An antibody Fv against an actinomycete ArsR-family regulator

The surface covered by this antibody Fv was a patch of short helices and connecting loops on a DNA-binding transcriptional regulator of the ArsR family from Actinomycetes. All structures and binding effects described here were computed, and only experiments could confirm them.

Target sequence: MTDFDADSWAARFTLLSDPTRLRLVAEMHAHPGSTVAELAAAVGITENAASQSIRALRDQGWVRSEKAGRMVRYEVVGDAIVHRILHDIIGVGHIAPGHGHDHAHP

Starting Fv: VH: EVKLLESGPGLVAPSESLSITCTISGFSLTDYSVSWIRQPPGKGLEWLGVIDKLGSTRFNSLFKSRLSITRDNSKSQVFLEMDSLQTDDTAMYYCAKINDDGAMDYWGQGTSVTVSS VL: EIVMTQSPKFMSTSIGDRVNITCKATQNVFNFVTWYQQKPGQSPQALIFLASKRHTGVPARFTGSGSGTDFTLTINNVKSEDLADYFCLQNYFVPETFGSGTKLEIK

Numbering is sequential along each chain; antibody residues are marked VH or VL, and unmarked residues belong to the target. The loop from Gly44 to Thr46 ran into a helix bearing Glu47, Asn48, Ala49 and Gln52, with Asp18, Thr20 and Arg21 nearby. VL CDR3 lay along that loop, VL CDR1 reached Gln52 and Arg21, and VH met Ala41, Ile45, Glu47 and Asn48. Each design was built on the best so far, the incumbent, and compared with it.

The first design, VH L54Y/VL F32W, was expected to enhance affinity and became the incumbent. In CDR2, VH Leu54 had only grazed Arg70 and Met71, whereas tyrosine packed against both and hydrogen-bonded to the Arg70 backbone. VL Trp32 kept the phenylalanine's packing on Asn48, Ala49 and Gln52 and added a hydrogen bond to Gln52. Both new rings carry a polar group, and either could have supplied the gain.

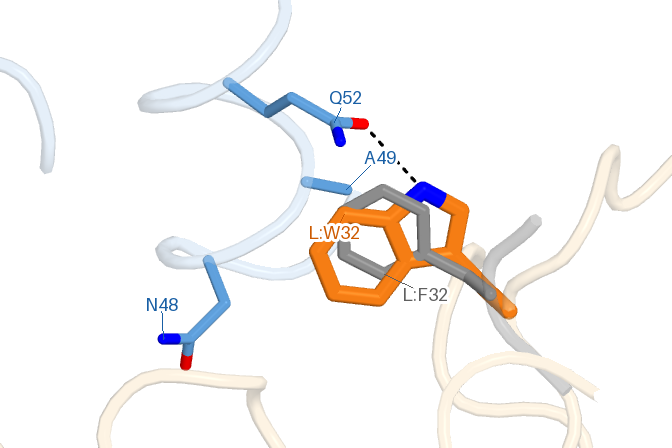
VL F32W beside Asn48, Ala49 and Gln52, with the old side chain gray, the new one orange and target residues blue. Dashes in these pictures mark polar contacts in a single prediction; the description keeps to bonds found in a majority of the models.

VL W32Q/V94T scored below the incumbent. VL Gln32 still hydrogen-bonded to Gln52 but gave up the ring's packing. VL Thr94 kept the backbone hydrogen bond to Gly44 while losing valine's packing on Ile45 and Thr46.

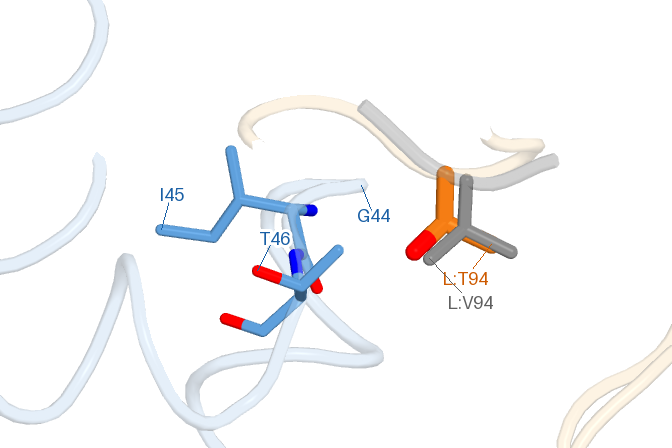
VL V94T with Gly44, Ile45 and Thr46.

Alone, VL W32Q scored about level with the incumbent and was not retained. Glutamine hydrogen-bonded to both Asn48 and Gln52, which may have compensated for the lost packing. This pointed to V94T as the likelier liability in the previous pair: threonine resembles valine in shape but puts a hydroxyl where a methyl had met the target.

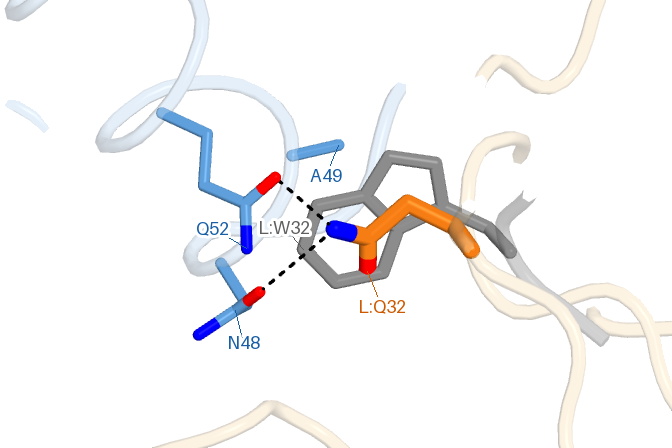
VL W32Q with Asn48, Ala49 and Gln52.

VH G102L/VL V94T was expected to reduce affinity sharply. No reliable bound arrangement emerged, so there were no new contacts to inspect. VH Gly102 in CDR3 had sat just within reach of Asn48, perhaps with little room for leucine, but the already suspect VL threonine was present too.

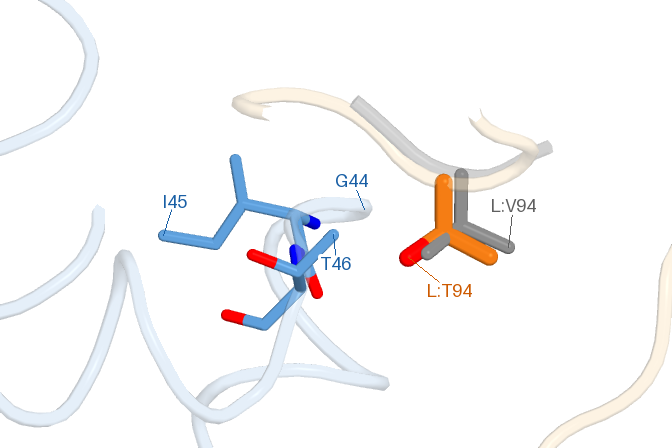
VL V94T shown against Gly44, Ile45 and Thr46.

With VL F93S, the design fell below the incumbent in score. Phenylalanine had packed on Ile45, and serine merely brushed the loop. VL Tyr92 gained a hydrogen bond to Thr20, but VL Val94 lost its packing on Ile45 and VL Trp32 its bond to Gln52. The ring apparently both covered a hydrophobic side chain and helped position other contacts.

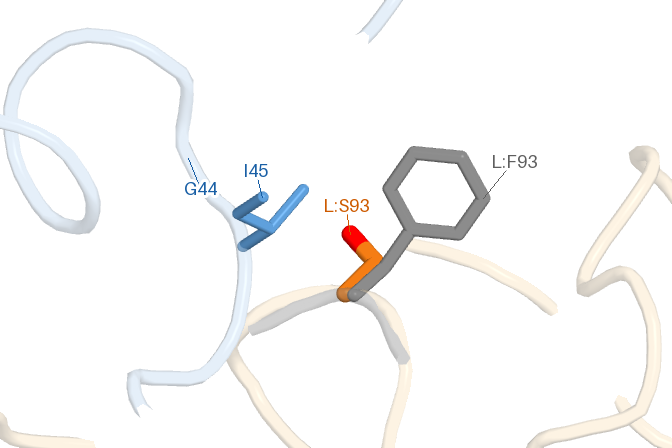
VL F93S near Gly44 and Ile45.

The paired swaps VH D100E/G102T were expected to reduce affinity. The backbone hydrogen bond from VH Asp100 to Asn48 disappeared with glutamate, while VH Thr102 and VH Asn99 each formed one to the same residue. These new bonds brought no net benefit, and the contacts alone did not explain the decline.

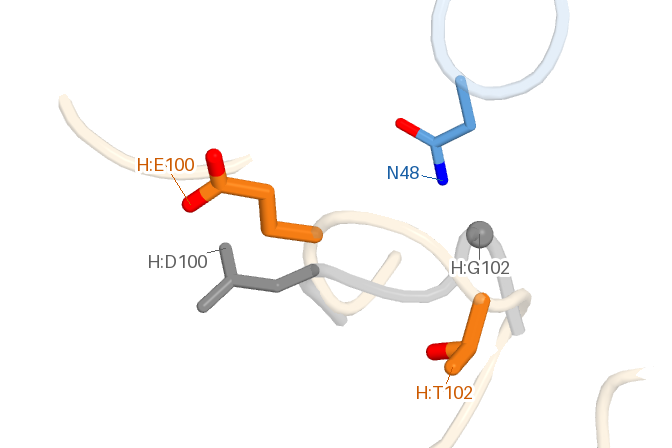
VH D100E/G102T around Asn48.

VH G102D scored far below the incumbent. Glycine's slight contact with Asn48 gave way to a complex that could not be modelled with confidence, and this time a single swap was responsible. Since leucine, threonine and aspartate had all appeared in poorer designs, the position probably needed glycine's small size or backbone freedom.

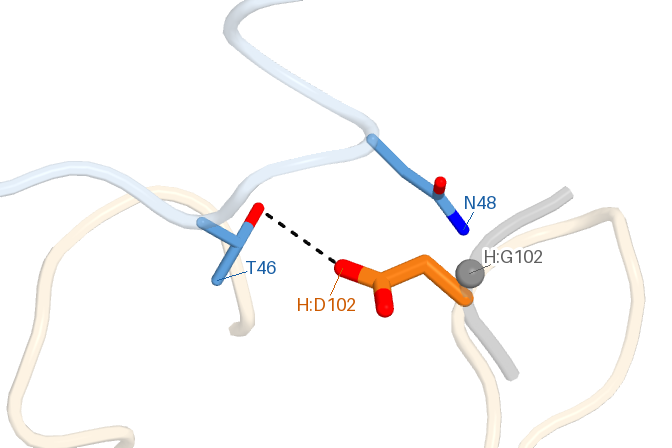
VH G102D with Thr46 and Asn48.

A large reduction in affinity was expected from VH Y54R/VL Y92L. VH Arg54 lost the tyrosine's packing and its bond to Arg70, only skimming Ala37, Glu47 and Met71. VL Leu92 kept the backbone bond to Thr46 and the packing on Ile45 but no longer reached Ala49. Elsewhere, VL Trp32 lost its bond to Gln52 and VH Asn99 gained one to Asn48. Either swap could have done the damage.

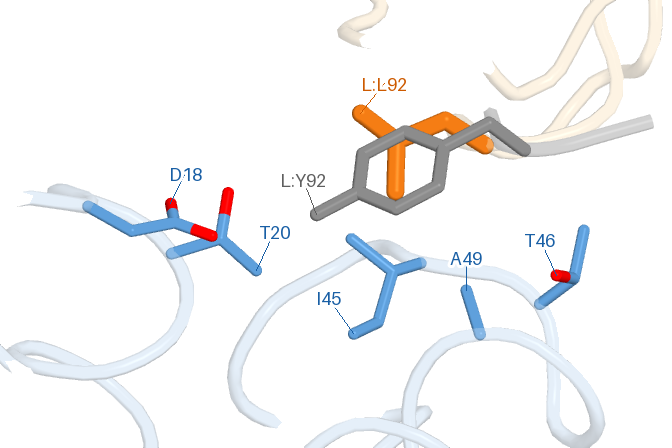
VL Y92L with Asp18, Thr20, Ile45, Thr46 and Ala49.

VH D52N/VL Y92R scored above the incumbent and replaced it. In CDR2, VH Asp52 had held its negative charge close to Glu47; neutral asparagine kept the packing and made a hydrogen bond instead. VL Arg92 exchanged packing on Ile45 for packing on Thr20, kept the Ala49 and Thr46 contacts, and formed a salt bridge with Asp18, although it also approached the positive Arg21. Both swaps plausibly suited an acidic partner, but their contributions were not separated.

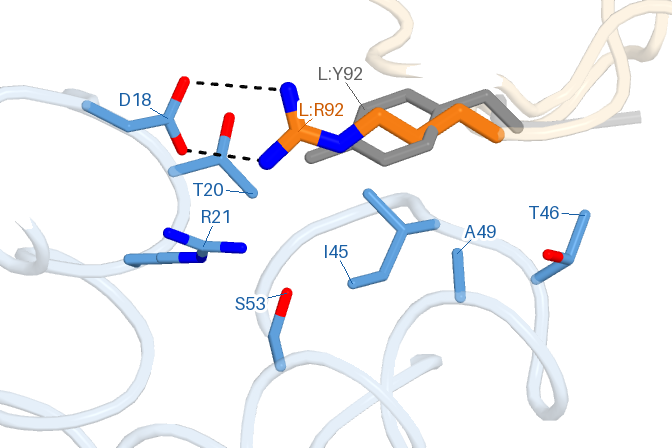
VL Y92R with Asp18, Thr20, Arg21, Ile45, Thr46 and Ala49.

VL W32T/V94S landed far below the new incumbent in score. The calculation gave no dependable placement for the Fv. Tryptophan had packed on the Asn48 to Gln52 helix and valine on Ile45 and Thr46, so two small hydroxyl-bearing side chains probably left too little to hold either site.

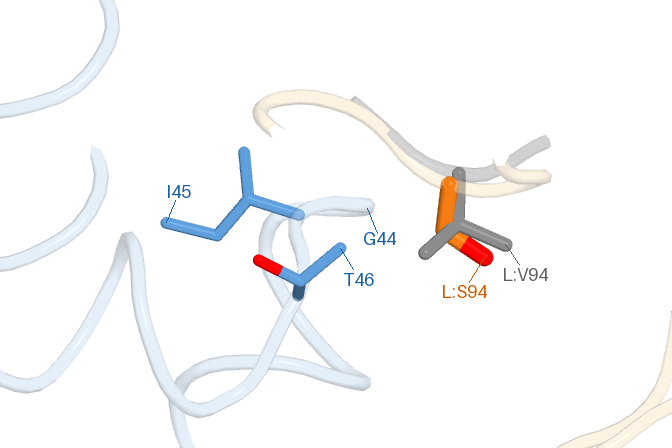
VL V94S beside Gly44, Ile45 and Thr46.

VH R58Q/I98L was expected to leave affinity essentially unchanged, and the incumbent stayed. In CDR2, VH Arg58 had hydrogen-bonded to the backbones of Ala40 and Ile45 and packed on Ala41; glutamine kept only the Ile45 bond. VH Leu98 was as marginal to Asn48 as isoleucine had been, and VL Val94 gained packing on Gly44. The arginine's extra contacts seemed dispensable in this combination.

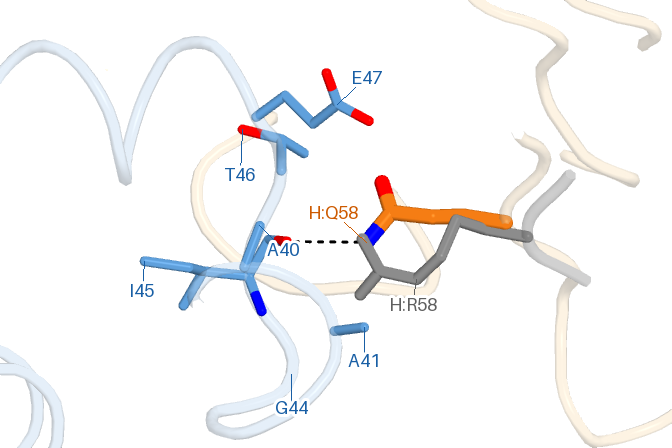
VH R58Q with Ala40, Ala41, Ile45 and the neighboring loop.

For VH D100N/VL N91V, the expectation was reduced affinity. Both positions kept their backbone hydrogen bonds, VH Asn100 to Asn48 and VL Val91 to Thr46. The contacts therefore offered no explanation, although the original side chains may have helped shape their own loops.

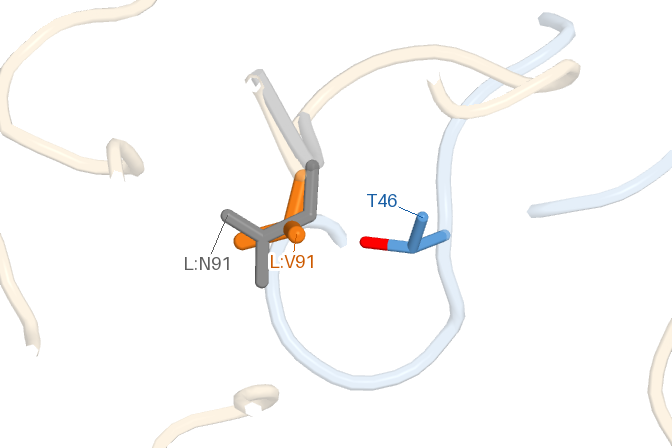
VL N91V next to Thr46.

The design with VL R92L/V94I scored far below the incumbent. VL Leu92 traded the Asp18 salt bridge and the packing on Thr20 and Ala49 for packing on Ile45, while VL Ile94 reproduced valine's contacts. VL Phe30 lost its packing on Arg21, and new contacts from VH Tyr54 to Arg70 and VH Asn99 to Asn48 did not compensate. Leucine, now seen in two much poorer designs, was the likelier cause, though it was never tested alone.

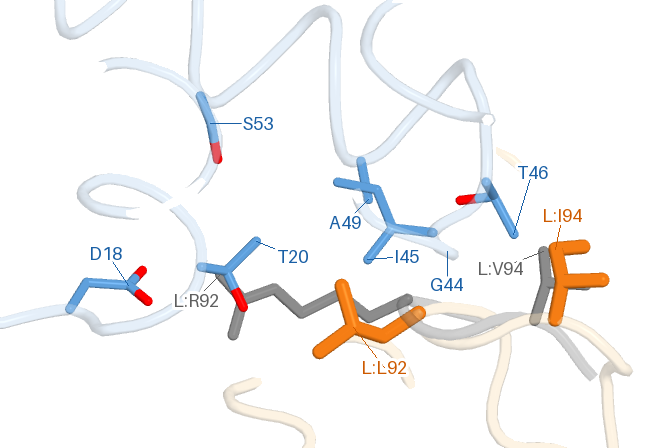
VL R92L/V94I with Asp18, Thr20, Ala49 and the Gly44 to Thr46 loop.

VL N91H/R92M was expected to reduce affinity. Both residues retained their backbone bonds to Thr46, and methionine still packed on Thr20, but the Asp18 salt bridge and the Ala49 contact were gone. The loss occurred despite removing a positive charge near Arg21, suggesting that arginine's contacts outweighed that repulsion, unless the histidine was itself to blame.

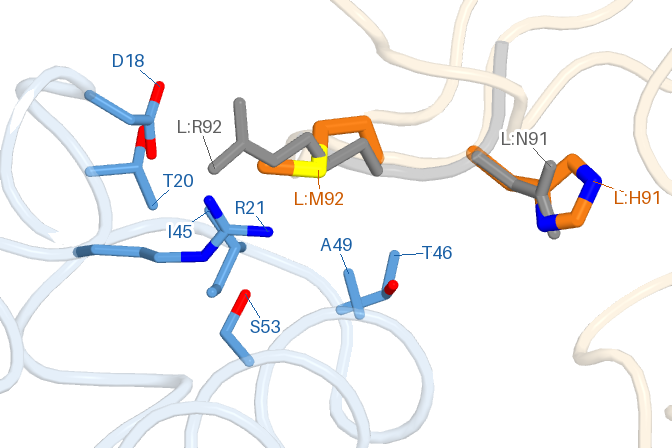
VL N91H/R92M with Asp18, Thr20, Arg21, Thr46 and Ala49.

The swap VL F30D was expected to enhance affinity and was carried forward. In CDR1, phenylalanine had rested on the charged pair Asp18 and Arg21. Aspartate formed a salt bridge with Arg21, at the price of lying near the like charge of Asp18. VL Asn28 also gained a hydrogen bond to Asp18, and VL Phe93 added packing on Thr20. This polar patch seemed better served by charge pairing than by a nonpolar ring.

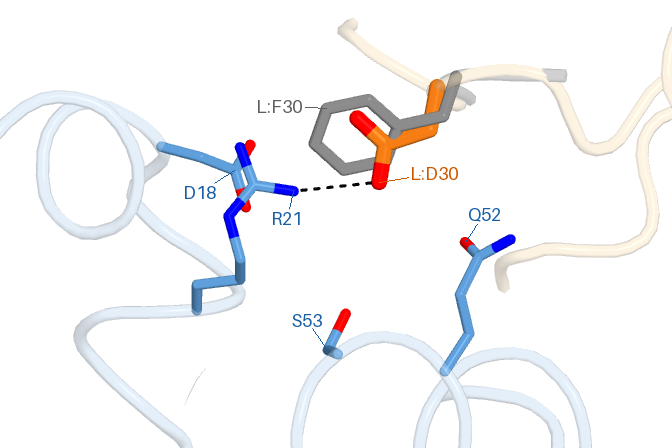
VL F30D with Asp18, Arg21, Gln52 and Ser53.

The best design overall thus combined VH D52N/L54Y with VL F30D/F32W/Y92R. It scored far above the starting Fv, and its interface was predicted with confidence.

Final Fv: VH: EVKLLESGPGLVAPSESLSITCTISGFSLTDYSVSWIRQPPGKGLEWLGVINKYGSTRFNSLFKSRLSITRDNSKSQVFLEMDSLQTDDTAMYYCAKINDDGAMDYWGQGTSVTVSS VL: EIVMTQSPKFMSTSIGDRVNITCKATQNVDNWVTWYQQKPGQSPQALIFLASKRHTGVPARFTGSGSGTDFTLTINNVKSEDLADYFCLQNRFVPETFGSGTKLEIK

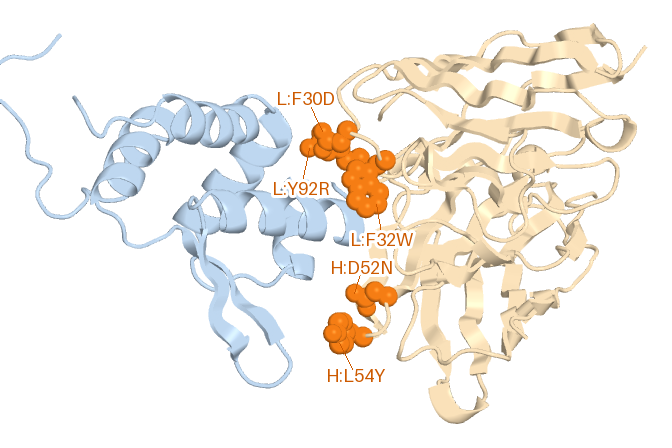
The whole final complex, with the target pale blue, the Fv pale orange and side chains that differ from the start as orange spheres.

For this target, the predictions favored a binder that grips the Gly44 to Thr46 loop through the backbone of VL residues 91, 92 and 94, with hydrophobic VL Phe93 and Val94 covering Ile45. Around that core they favored matched polar partners: VL Arg92 for Asp18, VL Asp30 for Arg21, and neutral VH Asn52 for Glu47. VL position 32 suited a side chain able to hydrogen-bond to Gln52, whether tryptophan or glutamine. VH Tyr54 arrived in a successful pair but was not among the main final contacts.

The predictions argued against any side chain at VH Gly102 and against small polar residues at VL 93 or 94. With less certainty, since these swaps came in pairs, they also disfavored leucine or methionine at VL 92 and replacement of VH Asp100 or VL Asn91.